Minibinder design against an unannotated Acidimicrobiales protein

The target is an unannotated protein from an Acidimicrobiales bacterium.

Target sequence: MARCVEIKAEVVSSDEREGGRRAILNYGHTLAHAIEIVGDYSLRHGEAVGVGLVYAAEVAARLGRIDAARVAQHRAVVSGYDLSTTVPVELATEDLIALFARDKKALDGVTFVLDGPNGVETVTGVAPEILRDAMEATR

Starting binder: GEEEAAEAARLAAERAERNRELFNELAERVEEAKEEGPSHEERQEELGEVMMEILILLLNNPTAEERAEFQKLLKEVKRLLRQ

Here is the predicted structure of the unmutated complex.
């Protein structure tokens, strides 16, 4: 009895303390939030979320964290539920990227929640060129 | 062989239990978003967070049964977000 209860409690507590749950809550959120701000809320929140997931996958692929099949899966899932997968052309890349660094911890690049072989996790120091290239791939 | 298959079955069962718990939490948050209390903006933000978590569940190779449940909740969230 006691060991079974302790094991279950430890697993639940560990899940809540691990960065994985918090990283999941922020997956895709960085671009989604920027789109909402720059677009003056012209996209519905749900539409921005889908674009944010695809963008994060494009960034992760350029960092070698996931392969092209995983990026395609992100697009297929998002578009398969009638959600947008493209950044609106009227929203300038540099305007959106400028909002990523609002967290003052971005000294050596931008911090992003990205998919990878161990699930989503926080990745620091994402170079601006990768952020730009991923933005163009998501249009 | 048999040890690898037994380990895989155990891991699958643990994954299914975790997915069930997450889904139930998400379903409760959707029902709460329908109630009086939060502003429209607060509701839209909460439903957007729920949508993100459902999409992540769909991205992690759900079973056919899980996919059907996640899809149904996602459709409800999309409907609510359009209001």
């Amino acid at each position: 009895m006691a060991r079974c209860v302790e094991i279950k409690a430890e697993v639940v507590s560990s899940d809540e303390r691990e960065g994985g749950r918090r990283a999941i809550l922020n997956y895709g959120h960085t671009l989604a939030h920027a789109i909402e701000i720059v677009g003056d809320y012209s996209l519905r929140h749900g539409e921005a979320v889908g674009v944010g997931l695809v963008y994060a996958a494009e960034v992760a692929a350029r960092l070698g964290r996931i392969d092209a099949a995983r990026v395609a899966q992100h697009r297929a899932v998002v578009s398969g539920y009638d959600l947008s997968t493209t950044v609106p052309v009227e929203l300038a890349t540099e305007d959106l990227i400028a909002l990523f660094a609002r967290d003052k911890k971005a000294l050596d690049g931008v911090t992003f929640v990205l998919d990878g072989p161990n699930g989503v996790e926080t990745v620091t120091g994402v170079a601006p060129e990768i952020l730009r290239d991923a933005m163009e791939a998501t249009r | 062989g048999e040890e690898e298959a037994a380990e895989a079955a155990r891991l699958a069962a643990e994954r299914a239990e975790r997915n069930r718990e997450l889904f139930n939490e998400l379903a409760e948050r959707v029902e709460e978003a329908k109630e009086e209390g939060p502003s429209h903006e607060e509701r839209q933000e909460e439903l957007g967070e729920v949508m993100m978590e459902i999409l992540i569940l769909l991205l992690n190779n759900p079973t056919a049964e899980e996919r059907a449940e996640f899809q149904k909740l996602l459709k409800e969230v999309k409907r609510l977000l359009r209001q």

Every structure and outcome here is computed from models of the binding interface, and none is measured.

Trial 1. We begin with L59D and R82H. Predicted verdict: a large loss. In the binder's second helix, Leu59 packs against the target's Gln73, His74 and Val77, while Arg82, in the third, lies near the like-charged target Arg44. The variant has no reliable pose. Burying a carboxylate in place of leucine is a plausible cause, though the swaps aren't tested separately.

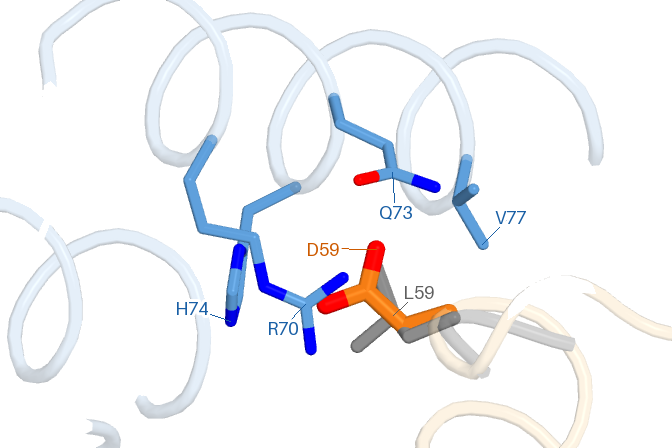
L59D, laid onto the earlier pose, by target Arg70, Gln73, His74 and Val77, with the old side chain gray, the new orange and target residues blue. These views use one predicted model apiece and draw its polar contacts as dashes; the text counts only contacts that most of the models share.

Trial 2. The predicted effect of L22F and L58I on binding is neutral. In the first helix, Leu22 only grazes target Arg21, whereas phenylalanine rests on Arg21 and Ile24. In the second, isoleucine keeps Leu58's contact with target Tyr81 and adds Val77. The extra packing brings no clear benefit, so the starting design remains the incumbent, our best so far.

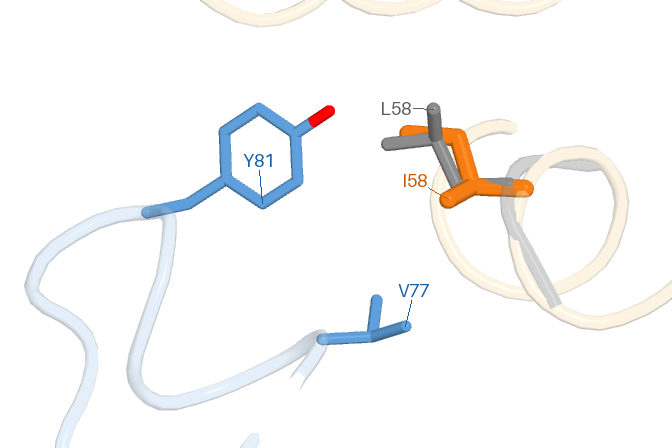
L58I beside target Val77 and Tyr81.

Trial 3. With L58Y and L81E, expected affinity is similar to the incumbent's. Neither the tyrosine nor the third-helix glutamate holds a steady contact. The binder shifts, and its Gln71 loses a hydrogen bond to target Tyr81. Binder Leu55 now packs on that ring instead of target Leu83, which may partly compensate.

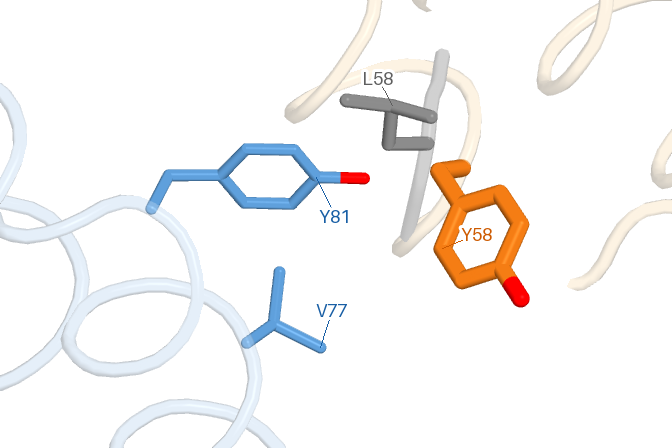
L58Y beside target Val77 and Tyr81.

Trial 4. In the model, a variant with L22V, R67Q and K78A binds about as favorably as the incumbent. Binder positions 22 and 67 had little contact to lose. Alanine gives up Lys78's hydrogen bond to the target's Tyr81 backbone and its packing on Leu83, and the pose moves. Those third-helix contacts seem dispensable here.

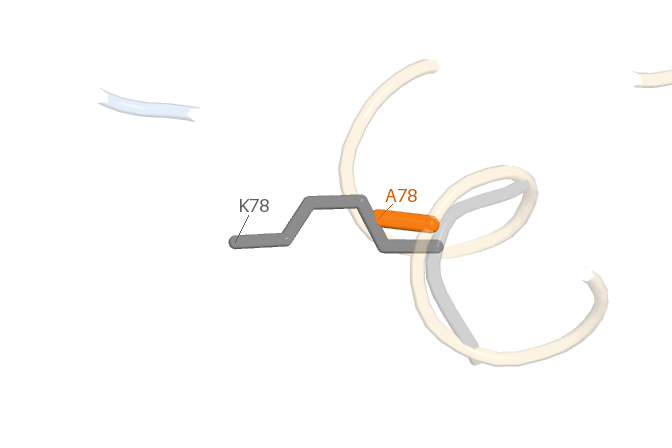
K78A, with the old binder laid onto the new pose and no target residue close enough to draw.

Trial 5. Next come N60D and Q71E. Predicted verdict: a large gain, and both are carried forward. Glu71, in the third helix, packs against and hydrogen-bonds to target Tyr81 as glutamine did. Asp60, in the second, loses asparagine's hydrogen bond to target Arg70. These contacts don't explain the gain, although a carboxylate can accept a stronger hydrogen bond from tyrosine than an amide can.

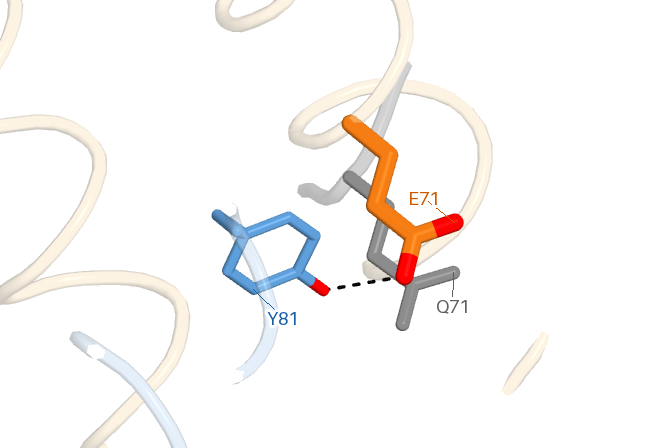
Q71E beside target Tyr81.

Trial 6. The computed effect of M51L, I56M and L81M is positive, and all three join the incumbent. As the pose shifts, second-helix Leu51 keeps target Leu83 and trades Val49 for Gly46. Met56 keeps Tyr27 but leaves Ile24 and Leu53. Met81 settles against target His45 and Gly46, where leucine hardly reached. Its longer, flexible chain may help, but no swap is isolated.

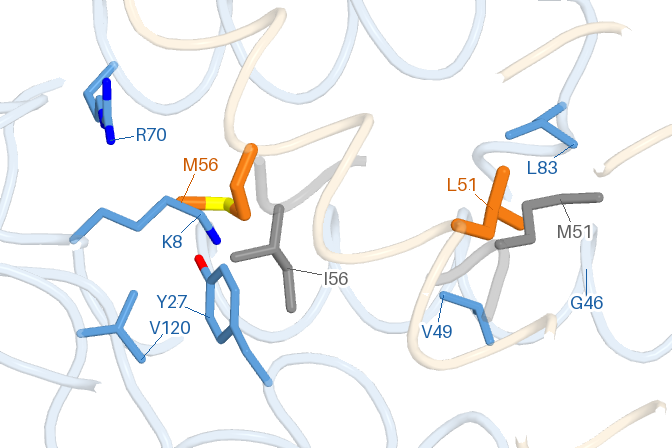
I56M and M51L among target residues including Tyr27, Gly46, Val49 and Leu83.

Trial 7. With M52G and L59I, predicted affinity is higher, giving a new incumbent. Second-helix Met52 packed on target Leu25, Tyr27 and Leu53, while glycine just brushes Val49 and Leu53. Ile59 keeps target Gln73, His74 and Val77 but leaves Arg70, and binder Met56 gains target Val120. Perhaps removing bulk lets the helix seat better. In this design, binder Asp60 also forms a salt bridge with target Arg70.

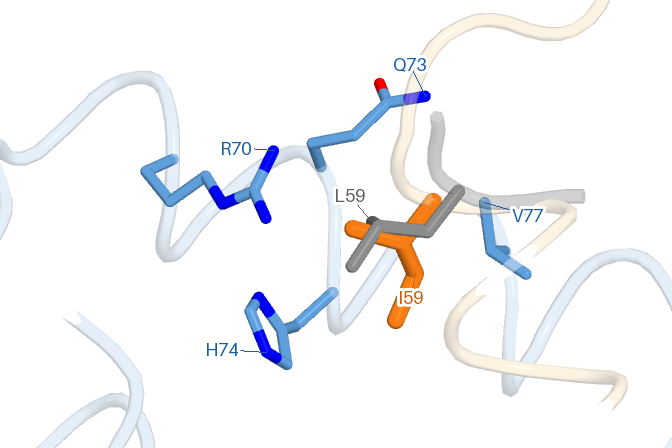
L59I beside target Arg70, Gln73, His74 and Val77.

Trial 8. The L51E and E71N variant is modelled to bind less favorably than the incumbent. Glu51 forms a salt bridge with target Arg44 but abandons leucine's contacts with Val49 and Leu83. Asn71 still hydrogen-bonds to target Tyr81. The pose shifts, breaking binder Asp60's bridge to Arg70. The new ion pair seems a poor exchange for hydrophobic packing.

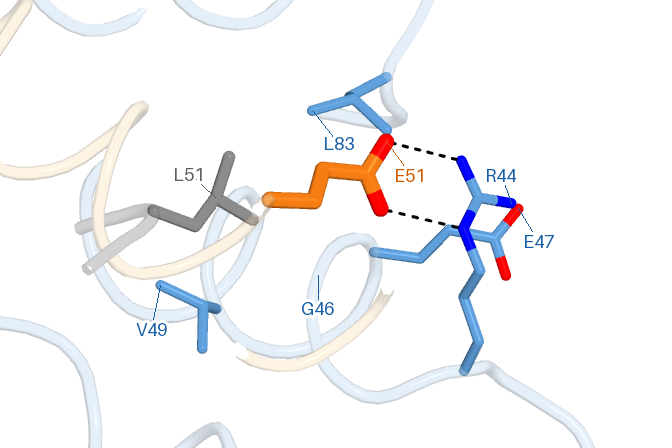
L51E among target Arg44, Gly46, Val49 and Leu83.

Trial 9. Now take I59V and D60N. Predicted verdict: a large loss. The binder moves, with the smaller Val59 leaving target Gln73 and reaching Tyr27 and Leu53. Neutral Asn60 packs on target Ile24 instead of pairing with Arg70, and binder Glu25 loses its salt bridge to target Arg21. Either the reduced bulk or the missing charge could unseat the helix.

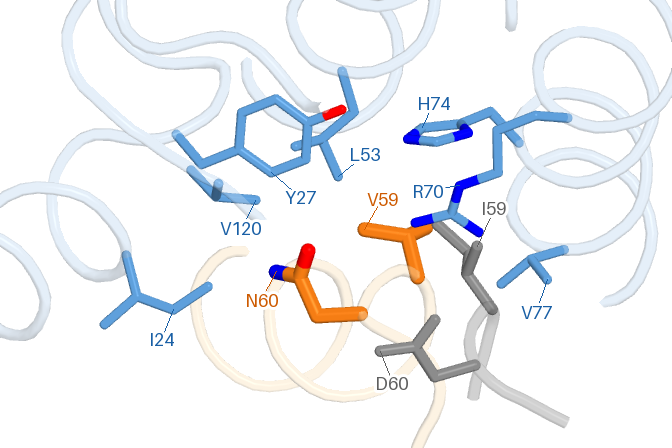
I59V and D60N among target residues including Ile24, Tyr27, Arg70 and Val77.

Trial 10. The predicted effect of L55Y and R67Y is strongly negative. Leu55, in the second helix, sits against target Leu53 and Leu83, while Arg67 merely skims Tyr81. No dependable pose emerges for the variant. I suspect the tyrosine at 55 is too large for a spot between leucines, though its partner could contribute.

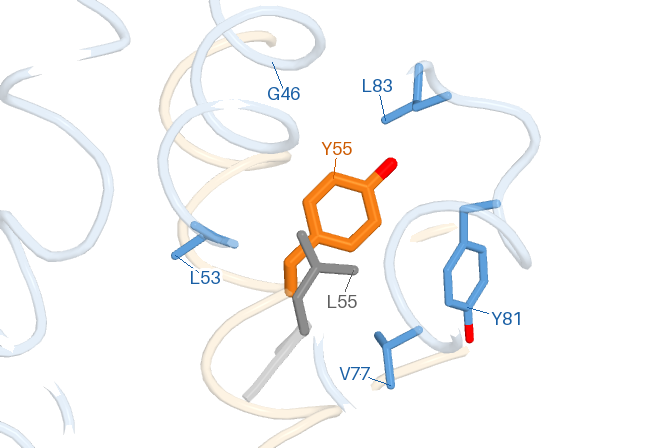
L55Y near target Leu53, Val77, Tyr81 and Leu83.

Trial 11. With L74W and M81Q, both in the third helix, expected affinity is lower. Tryptophan packs on target Tyr81 as leucine did, but polar Gln81 loses methionine's hold on His45 and Gly46. The pose shifts, and binder Leu51 leaves target Val49 and Leu83. The larger ring apparently cannot make up for the lost packing.

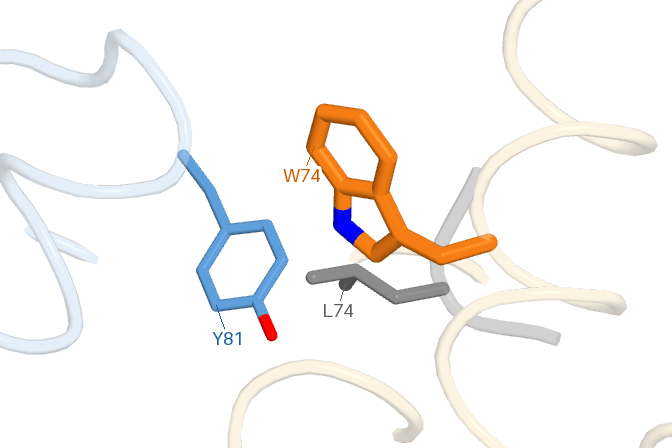
L74W beside target Tyr81.

Trial 12. In the model, the E25L and I59Y variant binds far less favorably, and its placement is uncertain. Leucine cannot keep first-helix Glu25's salt bridge with target Arg21. Tyrosine may also crowd the site that Ile59 occupies against target Gln73, His74 and Val77. Either could account for the drop.

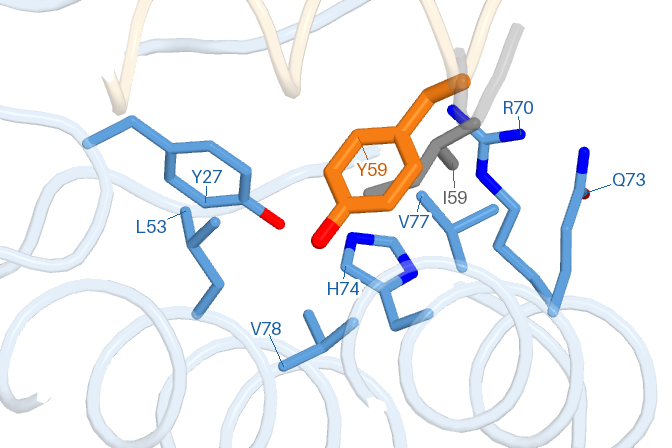
I59Y among target residues including Gln73, His74 and Val77.

Trial 13. We turn to L22W and D60T. Predicted verdict: a large loss. Trp22 gains packing on target Arg21 and Ile24, but Thr60 makes no lasting contact, so the Arg70 salt bridge goes. The binder shifts, and its Leu51 leaves target Val49. Losing the acid may matter, as may the bulky ring.

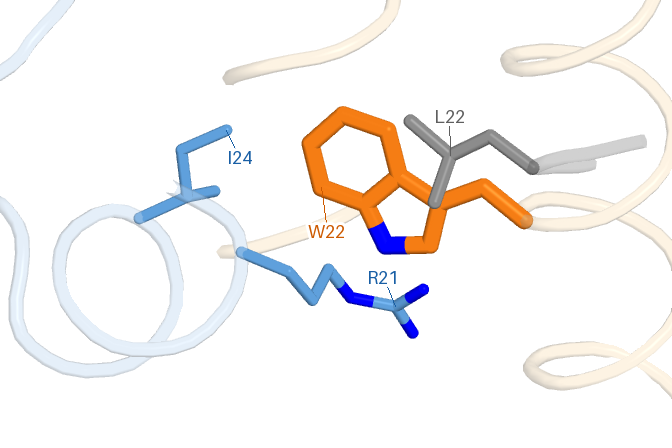
L22W beside target Arg21 and Ile24.

Trial 14. The computed effect of L22W with R29W is strongly negative. Trp22 lies on target Arg21. Trp29 removes a first-helix positive charge near that arginine and reaches target Cys4 and Ile7. That sounds helpful, yet the pose shifts, and the contacts don't explain the loss. Trp22 is shared with the previous trial, which makes it a suspect.

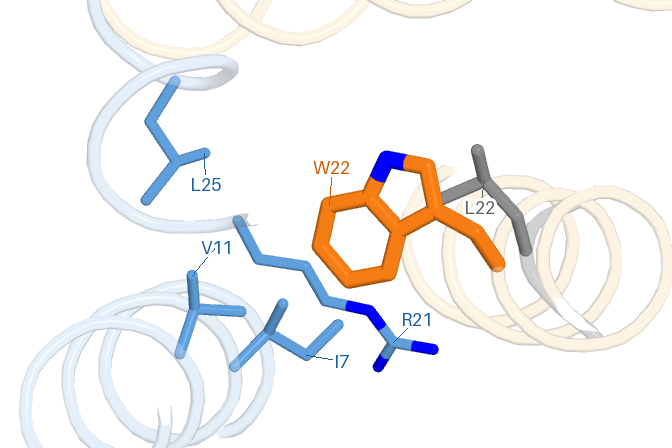
L22W near target Ile7, Val11, Arg21 and Leu25.

Trial 15. With L22Q and E53W, predicted affinity is similar, and the incumbent stays. Gln22 has no stable contact, where leucine had very little. In the second helix, Trp53 keeps glutamate's packing on target Leu25 but loses Ile24. An acid at binder position 53 therefore looks optional.

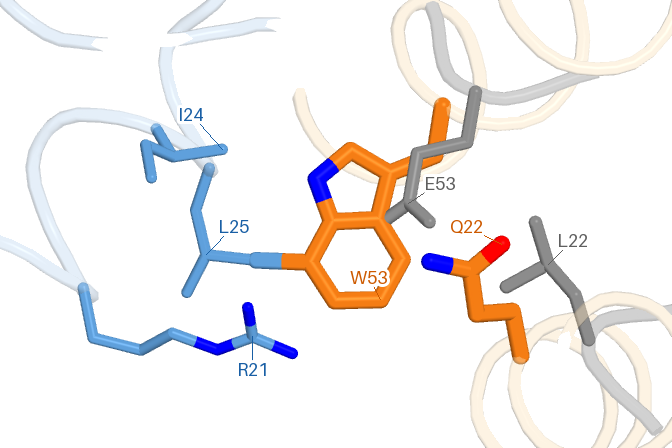
E53W and L22Q near target Arg21, Ile24 and Leu25.

Trial 16. A variant with Q44R, L58V and R82S is modelled to bind far less favorably. Second-helix Gln44 had a backbone hydrogen bond with target His45, and its replacement presses a positive charge against the target's own Arg44. Ser82 removes a similar repulsion, while Val58 trades target Tyr81 for Val77. The pose shifts and binder Asp60 loses Arg70. The new repulsion and the lost contacts may both contribute.

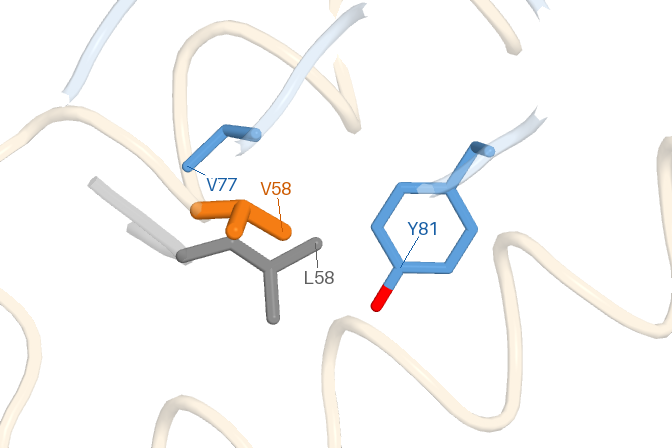
L58V beside target Val77 and Tyr81.

Trial 17. Consider G48H and L51Y, both in the second helix. Predicted verdict: a large loss. Gly48 lightly touched target His29, His45 and Val49, whereas histidine packs on Arg44 and makes a backbone hydrogen bond with Gly46. Tyr51 bonds to the target's Tyr81 backbone but leaves Gly46 and Val49. The added bulk probably displaces the helix, since binder Leu55 also loses target Leu53.

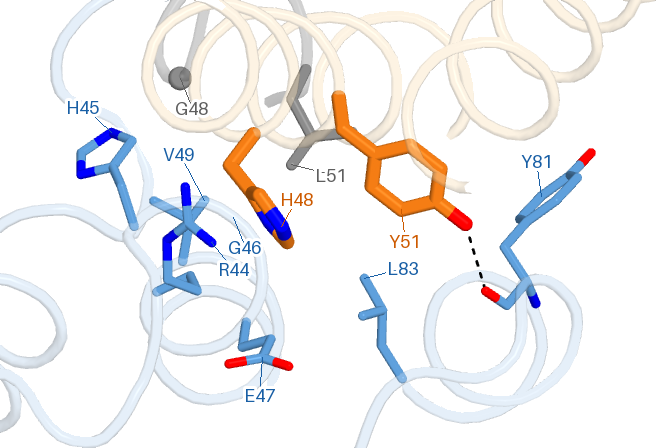
L51Y and G48H among target residues including Arg44, Gly46, Val49 and Tyr81.

Trial 18. The predicted effect of E45F, G48S and L58I is strongly negative. Phenylalanine forfeits second-helix Glu45's hydrogen bond to target His33. Ser48 bonds to the target backbone at His45 and Gly46, but the pose shifts and the Arg70 salt bridge breaks. Ile58 still meets target Tyr81 and was tolerated in trial 2, so suspicion falls on the other two swaps.

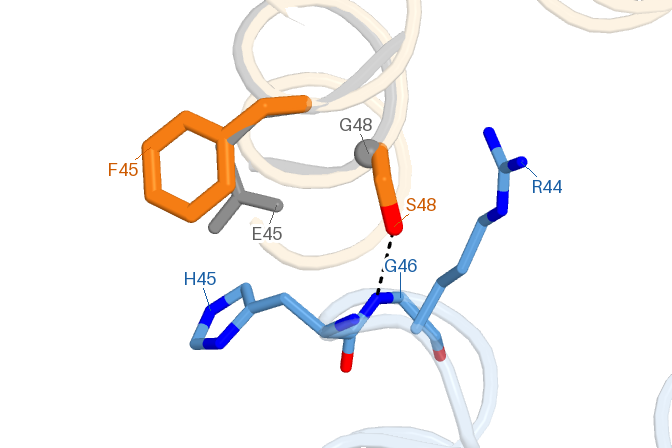
G48S and E45F near target Arg44, His45 and Gly46, with the old binder laid onto the new pose.

Trial 19. With L26K and E53Q, expected affinity is far lower, and the model cannot place the binder with confidence. First-helix Leu26 had no steady target contact, and Glu53 packed on target Ile24 and Leu25. Since position 53 tolerated tryptophan, lysine may be disturbing the binder's own fold, though the contacts cannot tell us.

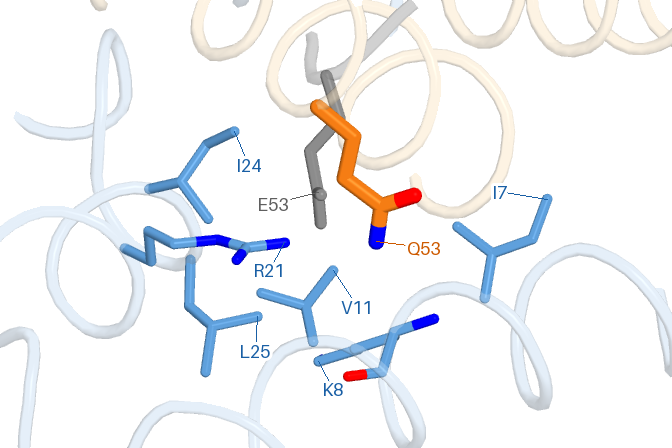
E53Q near target residues including Arg21, Ile24 and Leu25.

The best design overall comes from trial 7 and carries M51L, M52G, I56M, L59I, N60D, Q71E and L81M. It is predicted to bind far better than the start, with a confidently modelled interface.

Final binder: GEEEAAEAARLAAERAERNRELFNELAERVEEAKEEGPSHEERQEELGEVLGEILMLLIDNPTAEERAEFEKLLKEVKRLMRQ

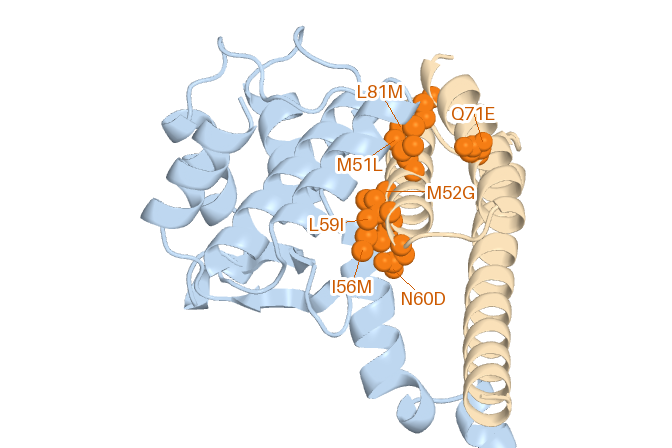
The final complex, with the target pale blue, the binder pale orange and side chains that differ from the start as orange spheres.

So what does this target want? The predictions favor medium-sized hydrophobic side chains along the binder's second helix: Leu51 on target Val49 and Leu83, Leu55 on Leu53 and Leu83, Met56 on Tyr27 and Val120, and Ile59 on Gln73, His74 and Val77. They also favor glycine at binder positions 48 and 52. Binder Leu58, Glu71 and Leu74 surround target Tyr81, and binder Met81 covers His45 and Gly46. Acids supply polar anchors, with binder Glu25 meeting target Arg21, Glu45 meeting His33, and Asp60 meeting Arg70.

Because every swap came with others, the warnings are inferences. The predictions argue against acids or tyrosines at binder positions 51 and 59, tyrosine at 55, tryptophan at 22, lysine at 26, a new positive charge facing target Arg44, and removing the acid at 60. Above all, they favor keeping the second helix seated, since new contacts seldom pay when the existing packing slips.